# Designing an antibody against a bacterial mannose-6-phosphate isomerase-like protein

The target is a bacterial protein similar to mannose-6-phosphate isomerase/mannose-1-phosphate guanylyl transferase, possibly one domain of it.

Target sequence: MLSATPMNWRLVMKGDAVTENAIGREPKILHRSDWASHDQLWKGDVQGKDIGTEVTVLFYCTDEIGAGPLWHVHPYDEIFIVRNGNALFTIGDKKIEATAGDILLGPANVPHKYHNVGPGSLETTDIHVSESWIQTDLDDPELMAE

Starting Fv, with heavy (HC) and light (LC) chains each numbered sequentially: VH: QVQLLESGAELARPGASVKLSCKASGYTADGYFIQWVRQRPGQGLEWIGAINFSSGKTRYSQKFKGKATLTADTSSSTASMQLSSLASEDSAVYYCARGAYVYQYWGQGTSVTVSS VL: DIQMTQSPSSLSASLGGKVTITCKANQDTFLLFAWYQHKPGKGPRLLIYYVNRLFSGISSRFSGSGSGRDYSFSISNLEPEDAATYYCLQPLYGRFTFGGGTKLEIK

Predicted structure:
Amino acid sequence: MLSATPMNWRLVMKGDAVTENAIGREPKILHRSDWASHDQLWKGDVQGKDIGTEVTVLFYCTDEIGAGPLWHVHPYDEIFIVRNGNALFTIGDKKIEATAGDILLGPANVPHKYHNVGPGSLETTDIHVSESWIQTDLDDPELMAE
Amino acid sequence: QVQLLESGAELARPGASVKLSCKASGYTADGYFIQWVRQRPGQGLEWIGAINFSSGKTRYSQKFKGKATLTADTSSSTASMQLSSLASEDSAVYYCARGAYVYQYWGQGTSVTVSS
Amino acid sequence: DIQMTQSPSSLSASLGGKVTITCKANQDTFLLFAWYQHKPGKGPRLLIYYVNRLFSGISSRFSGSGSGRDYSFSISNLEPEDAATYYCLQPLYGRFTFGGGTKLEIK
């Protein structure tokens, strides 16, 4: 059993360019209690403007089969990360099945939605490439045709 | 974990109106629809209409346009259906359901009896 | 409008047997097809969603299949509590369309 010599942080992190680029911006930690809307749910958000960055992070969950964010659009790209469960994404005219570990791109100005196809619950982490959450909800002819 | 609680039985005379309610209890997700369905004695299930619970937008079966009016109150988690100009053929059990692509939550039904 | 022709309208079968119920749409449908059990005094109960997926807590004695316009639903190893009326449902495009129903009696 050789001892695991600790990494010398001075040798790995030396360099004024790293520290100079970070001047005025401190590392931040947000605990689950800071962003979660409910203690036991993977649900909440952190807008980038509130922590000094250019992306917003949404946390979504549902245990209801067929439930999910309805038809909407953003003026920016969104990255969907399926944390747990199974979903059907509709992005523009494409339908994409996704499962835990998958990553999807919803391009700017392309309407999208997704829902839990089961079994079990769905959890996602959705990254909005914007410091603010901006959303336009749309009528959905697939669920509520005129 | 979600339960839909429908209002109690209604007894009405021809020409009257009644208002039925469907209240969700337990945790509910945003972005769902409430469907209304009826079953007349000896008949199958027939669709009446739907409401987007958050936006309040509605759709009606052609047969029920002018008969049914759907509303939603998000603050009380309650959807309502008013039935107007009641006739004997409106005697039925009325159900509400909640969902989007899949409808797993149903009320127990509200009996409406129209008699002269 | 979408119409669903469900067959048969009534059915009588023995305990331990198997029954099959069909629904035919007058138009092509999507993968949203569902099957419900309905007993007097209770709301409809979801059994199968997305054509062939068994809903949580529903016995594997129930199954569904189909595509396009033609869909089937089966109950194997019939039990007394299976006596009920069964409905297919197509919720496509905001048209919440039921089949006519099949009343199943267990003899």
């Amino acid at each position: 059993m050789l001892s695991a010599t600790p990494m010398n942080w001075r040798l790995v992190m030396k360099g004024d360019a790293v520290t100079e680029n970070a001047i005025g911006r401190e590392p931040k930690i947000l605990h689950r209690s800071d962003w979660a809307s409910h203690d036991q749910l993977w649900k909440g958000d952190v807008q980038g403007k509130d922590i000094g960055t250019e992306v917003t992070v949404l946390f979504y969950c549902t245990d209801e089969i067929g439930a999910g964010p309805l038809w909407h659009v953003h003026p920016y790209d969104e990255i969907f990360i399926v944390r747990n469960g199974n979903a059907l994404f509709t992005i523009g005219d494409k339908k994409i099945e996704a499962t835990a570990g998958d990553i999807l791109l919803g391009p700017a100005n392309v309407p999208h939605k997704y829902h839990n196809v089961g079994p079990g619950s769905l959890e996602t982490t959705d990254i909005h490439v914007s410091e603010s959450w901006i959303q336009t909800d749309l009528d959905d002819p697939e669920l509520m045709a005129e | 974990q979600v339960q839909l609680l429908e209002s109690g039985a209604e007894l009405a005379r021809p020409g009257a109106s009644v208002k039925l309610s469907c209240k969700a209890s337990g945790y509910t997700a945003d972005g769902y629809f409430i469907q209304w369905v009826r079953q007349r004695p000896g008949q199958g299930l027939e669709w009446i209409g739907a409401i987007n619970f958050s936006s309040g937008k509605t759709r009606y079966s052609q047969k029920f346009k002018g008969k049914a009016t759907l509303t939603a109150d998000t603050s009380s988690s309650t959807a309502s259906m008013q039935l107007s100009s009641l006739a004997s053929e409106d005697s039925a059990v009325y159900y509400c359901a909640r969902g989007a692509y899949v409808y797993q939550y149903w009320g127990q039904g509200t009996s409406v009896t129209v008699s002269s | 409008d979408i119409q669903m022709t469900q067959s048969p309208s009534s059915l009588s079968a023995s305990l331990g047997g198997k029954v099959t119920i069909t629904c035919k749409a007058n138009q092509d449908t999507f993968l949203l097809f569902a099957w419900y059990q309905h007993k007097p005094g209770k709301g409809p109960r979801l059994l199968i969603y997305y054509v062939n997926r068994l809903f949580s807590g529903i016995s594997s004695r129930f199954s569904g299949s189909g595509s396009g316009r033609d869909y089937s639903f089966s109950i194997s190893n019939l039990e007394p509590e299976d006596a009920a009326t069964y409905y297919c449902l197509q919720p496509l495009y905001g048209r919440f369309t039921f089949g006519g129903g099949t009343k199943l009696e267990i003899k």

All structures and outcomes here come from computed predictions, not from measurements of binding.

## 1. HC N52G/R98K/V102I/Y105S

By the model, HC N52G/R98K/V102I/Y105S is far less likely to bind than the starting design, which remains the template. Originally, HC R98 forms a salt bridge with target E64, HC Y105 packs against that glutamate, and HC V102 rests on target I65 and G66. HC N52 only grazes target M144. The variant cannot be placed reliably, so its contacts are unknown and no single mutation can be blamed.

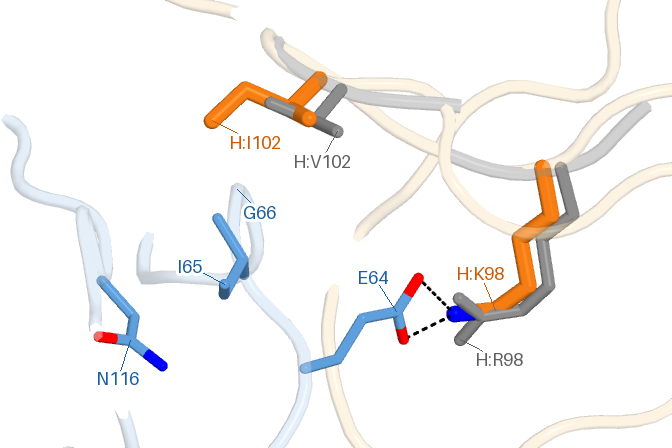
HC V102I and R98K near target E64, I65 and G66, with old side chains gray, new ones orange and target residues blue. These views use one predicted model apiece and draw its polar contacts as dashes; the description keeps to bonds found in a majority of the models.

## 2. HC N52R/F53M/S54K/R59Q

HC N52R/F53M/S54K/R59Q makes binding more likely in the model and becomes the template. HC K54 forms a salt bridge with target D137, where serine had no lasting contact. HC Q59 keeps the arginine's packing on target M144 but gives up A145 and E146. HC R52 brushes the target, while position 53 stays uninvolved. Positive charge beside an acidic loop plausibly helps, though the four mutations are not separated.

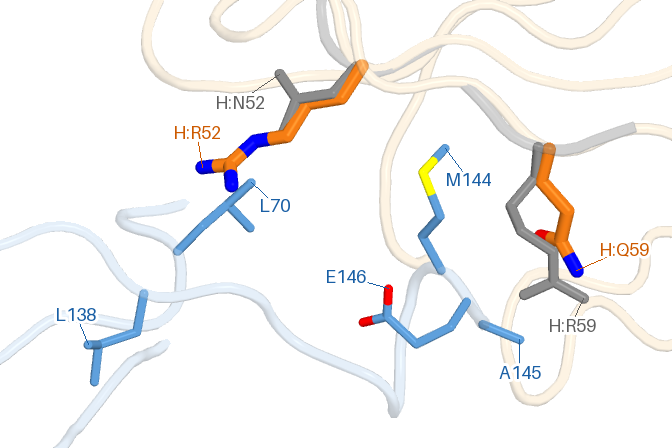
HC R59Q and N52R with target L70, L138, M144, A145 and E146.

## 3. HC Y101Q

With HC Y101Q, modelled binding becomes far less likely, and the template is kept. The CDR-H3 tyrosine packs on target G66, H115 and L143 and hydrogen-bonds to K113 and E142. Glutamine retains only the packing on H115 and L143. It is polar too, but apparently lacks the reach and rigid shape to serve all these partners.

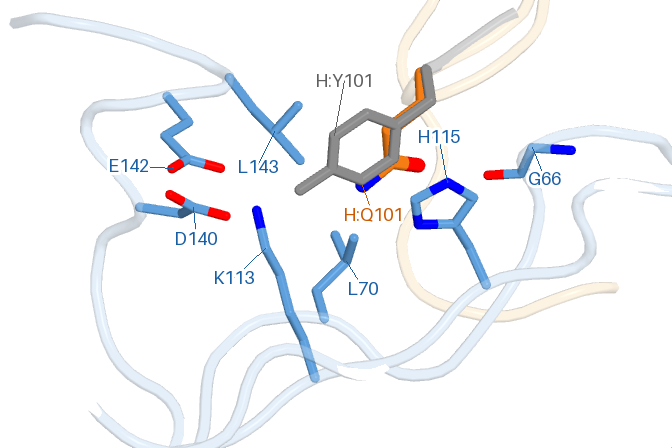
HC Y101Q among target G66, K113, H115, E142 and L143.

## 4. LC Y49G

LC Y49G is much less likely to bind, by the model, and is dropped. This framework tyrosine lies against target I65 and hydrogen-bonds to the V117 backbone, and glycine does neither. The bonds from HC K54 to target D137 and HC Y101 to target E142 also disappear, suggesting that the ring helps seat the whole antibody.

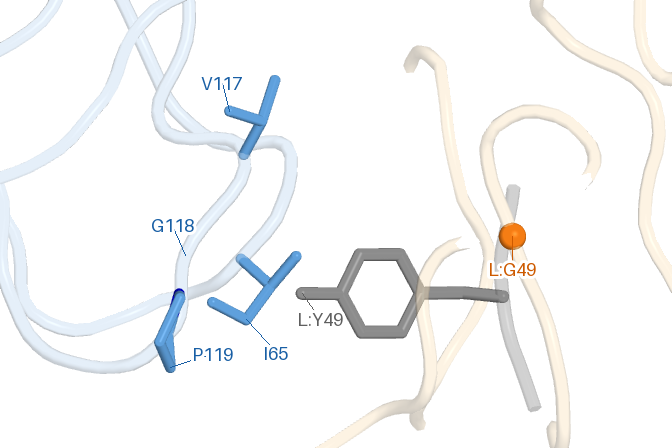
LC Y49G beside target I65 and V117.

## 5. HC Y27P/D30Q and LC Y93L/G94Y

The model finds HC Y27P/D30Q with LC Y93L/G94Y far less likely to bind, so the template stands. In CDR-H1, HC Y27 loses its hydrogen bond and packing with target K43, and HC D30 loses both with target Y60. In CDR-L3, LC L93 keeps the backbone bond to target E142 but not to A145. LC Y94 packs on target P141 but lacks glycine's backbone bond to L143, perhaps because tyrosine restricts the loop. Either loop could be responsible.

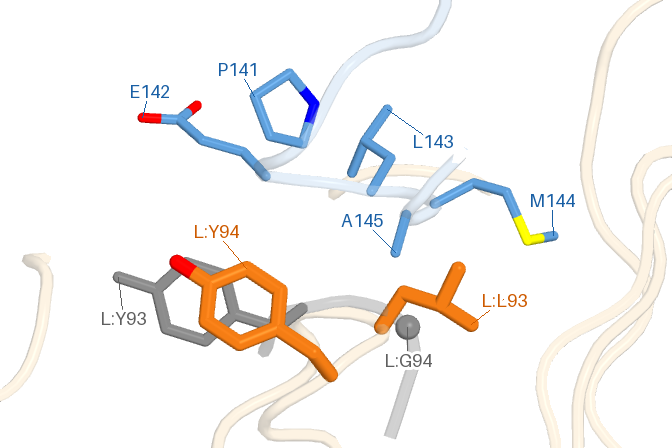
LC Y93L and G94Y along target P141 to A145.

## 6. HC D30E/K57S and LC Y50E/Y93W

HC D30E/K57S with LC Y50E/Y93W sharply lowers the predicted likelihood of binding and is set aside. HC E30 trades target Y60 for a salt bridge with K43, while HC S57 cannot keep lysine's bridge to target D139. LC E50 still hydrogen-bonds to target H115 but no longer packs on it, and LC W93 loses the backbone bond to target A145. Together, these losses seem to outweigh the new bridge.

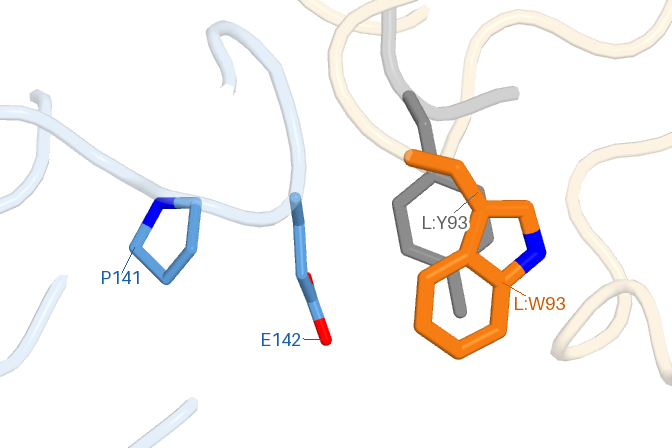
LC Y93W beside target P141 and E142.

## 7. LC Y49V

LC Y49V leaves the antibody less likely to bind in the model, so tyrosine stays. Like glycine, valine makes no sustained contact with target I65 or V117. Hydrophobicity alone seems insufficient: the site appears to need the ring's reach and perhaps its hydroxyl.

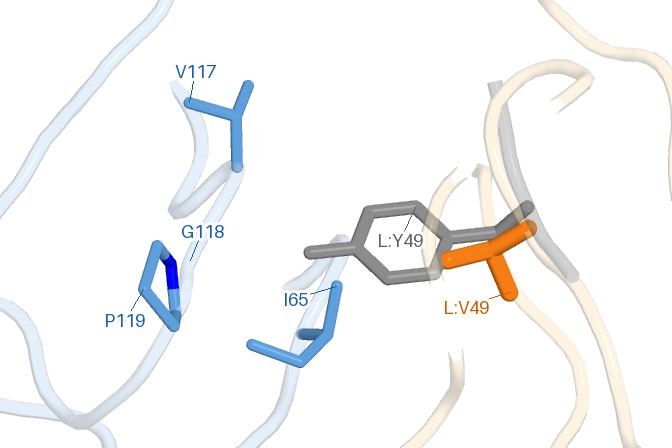
LC Y49V near target I65 and V117.

## 8. HC G99P

For HC G99P, the model considers binding far less likely, and the template is unchanged. The glycine hardly meets target E64, and the variant has no dependable placement. Proline may distort CDR-H3 next to HC R98, although contacts cannot confirm this.

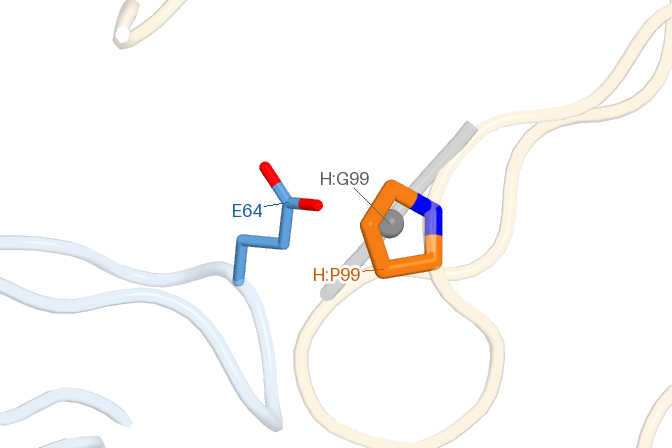
HC G99P near target E64, with the variant overlaid on the template's pose.

## 9. HC G31D

HC G31D is more likely to bind, by the model, and is carried forward. Glycine only skims target L70, whereas aspartate packs against it. The added contact may outweigh any repulsion from nearby target D137.

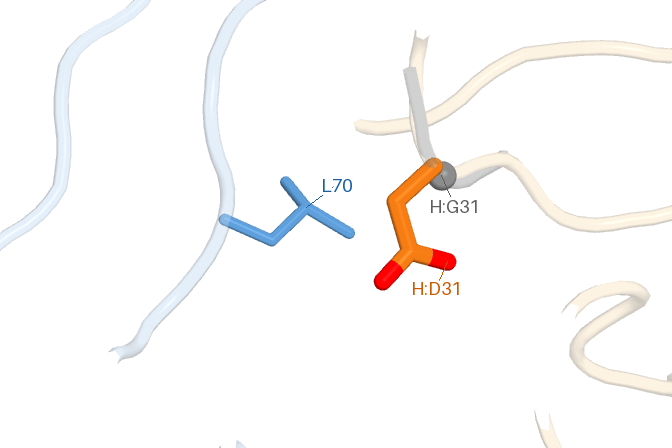
HC G31D beside target L70.

## 10. HC A29E

HC A29E leaves predicted binding about as likely as before and is not adopted. Alanine lightly touches target K43. Glutamate instead packs on and hydrogen-bonds to target Y60, but HC D30 loses its own bond to that tyrosine. The exchange probably cancels out.

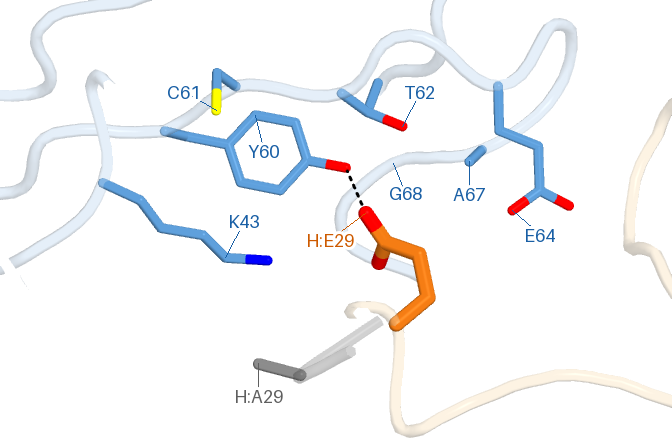
HC A29E with target K43 and Y60.

## 11. HC F33W

The model rates HC F33W less likely to bind, and phenylalanine is retained. It spans a hydrophobic patch of target L70, L143 and M144, whereas tryptophan misses L143. Other residues gain packing, but hydrogen bonds to target Y60 and A145 vanish, suggesting that the larger ring shifts the fit.

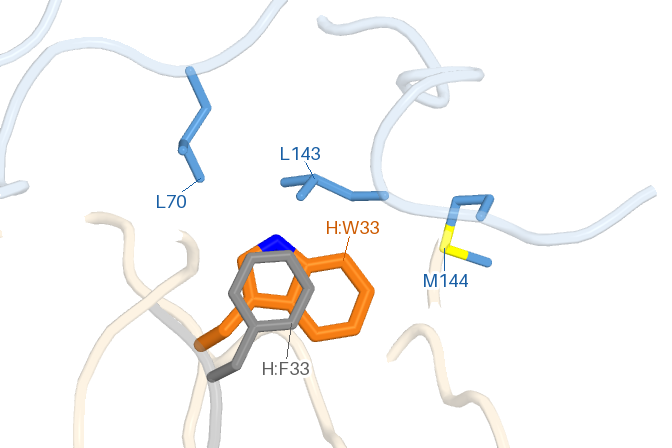
HC F33W against target L70, L143 and M144.

## 12. LC P91L

With LC P91L, binding is more likely by the model, and this becomes the template. Neither residue maintains contact with the target. Elsewhere, HC Y27 gains packing on target K43 and HC R52 on target M144. Any benefit is presumably indirect, perhaps through the shape of CDR-L3 or the pairing of the chains.

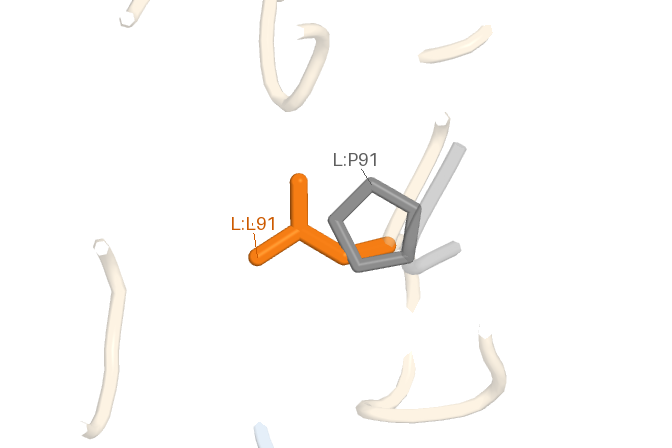
LC P91L, with no target residue close enough to draw.

## 13. HC D31W

HC D31W makes the design far less likely to bind in the model and is discarded. Both side chains pack on target L70, but with tryptophan HC F33 loses that leucine. HC Y27 also stops packing on target K43, and HC Y101 loses its backbone bond to target G66. The bulky ring probably crowds its neighbors.

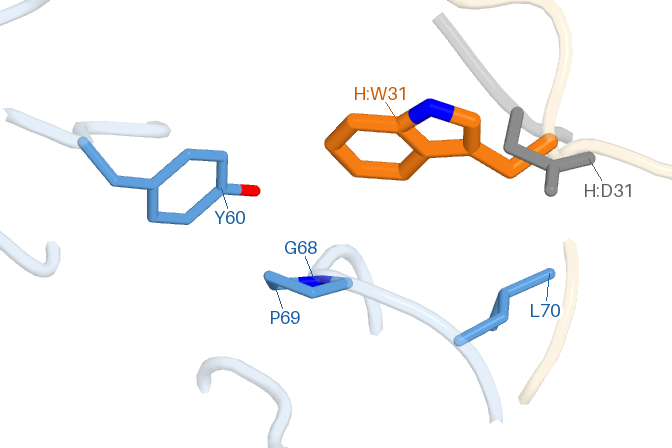
HC D31W near target Y60, G68, P69 and L70.

## 14. LC R53K

After LC R53K, the modelled likelihood of binding is essentially unchanged, and the template keeps arginine. Lysine gives up the hydrogen bond to the target V117 backbone, while HC D30 gains one to target T62. The arginine's bond appears dispensable, or is compensated.

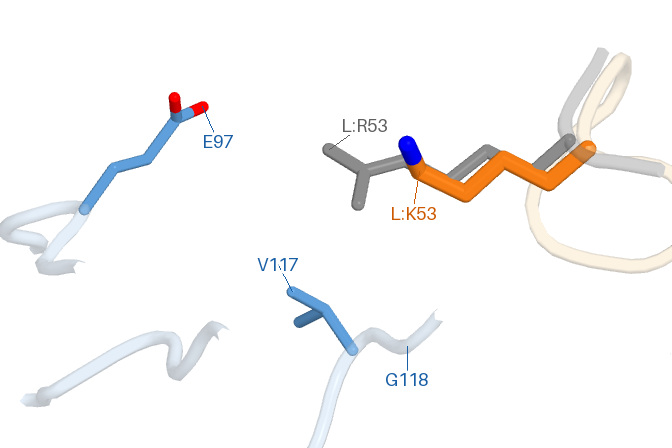
LC R53K near target E97, V117 and G118.

## 15. HC F33I

HC F33I is less likely to bind, according to the model, and is not kept. Isoleucine holds target L143 and M144 but loses L70. Like tryptophan, it covers only part of the patch, suggesting that phenylalanine's size and shape suit the site.

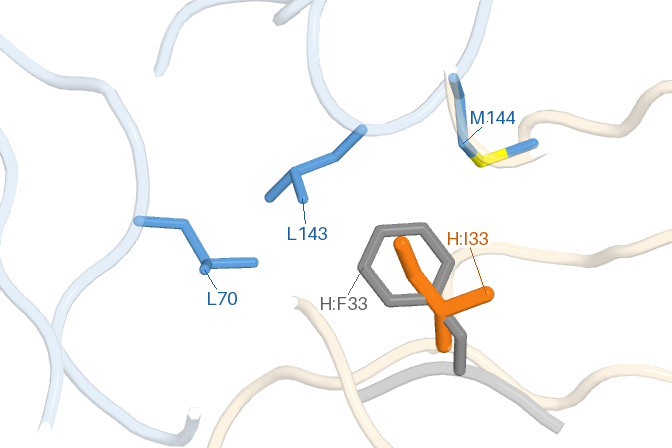
HC F33I with target L70, L143 and M144.

## 16. HC D31T

Predicted binding is less likely with HC D31T, so aspartate remains. Threonine also packs on target L70, and the contacts do not explain the difference. Aspartate's charge or unbranched β-carbon may matter beyond simply touching the leucine.

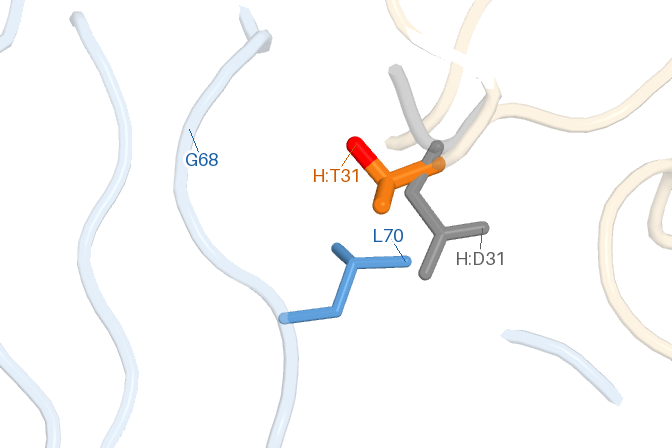
HC D31T beside target G68 and L70.

## What the predictions favor

The best design carries HC G31D/N52R/F53M/S54K/R59Q and LC P91L. By the model, it is far more likely to bind than the start, and its interface is confidently predicted.

Final Fv: VH: QVQLLESGAELARPGASVKLSCKASGYTADDYFIQWVRQRPGQGLEWIGAIRMKSGKTQYSQKFKGKATLTADTSSSTASMQLSSLASEDSAVYYCARGAYVYQYWGQGTSVTVSS VL: DIQMTQSPSSLSASLGGKVTITCKANQDTFLLFAWYQHKPGKGPRLLIYYVNRLFSGISSRFSGSGSGRDYSFSISNLEPEDAATYYCLQLLYGRFTFGGGTKLEIK

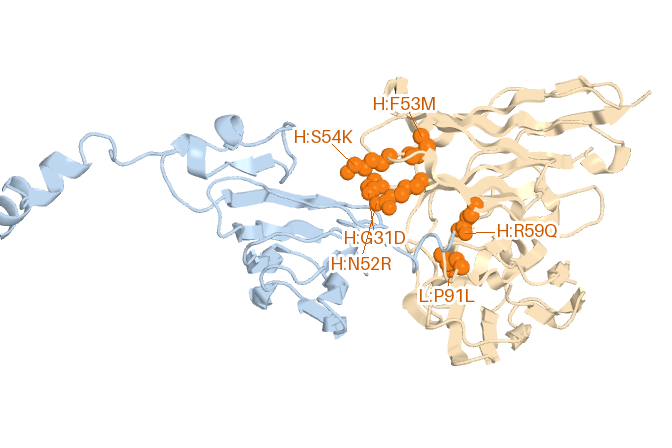
The final complex, with the target pale blue, the binder pale orange and mutated side chains as orange spheres.

The predictions favor three well-fitted aromatics: HC F33 across target L70, L143 and M144, HC Y101 between target K113, H115 and E142, and LC Y49 against target I65 and V117. Single mutations also support aspartate at HC 31, glycine at HC 99 and leucine at LC 91.

Basic side chains appear to suit the target's acidic loops, with HC K54 meeting D137, HC K57 meeting D139, HC R98 meeting E64 and LC R95 meeting E146. HC Y27 holds target K43, and the LC Y93 backbone pairs with target E142, M144 and A145. None of these positions is tested alone.

The model disfavors shrinking the three aromatics, tryptophan at HC 31 or 33, threonine at HC 31 and proline at HC 99. A new contact seems to offer little when it displaces an existing one.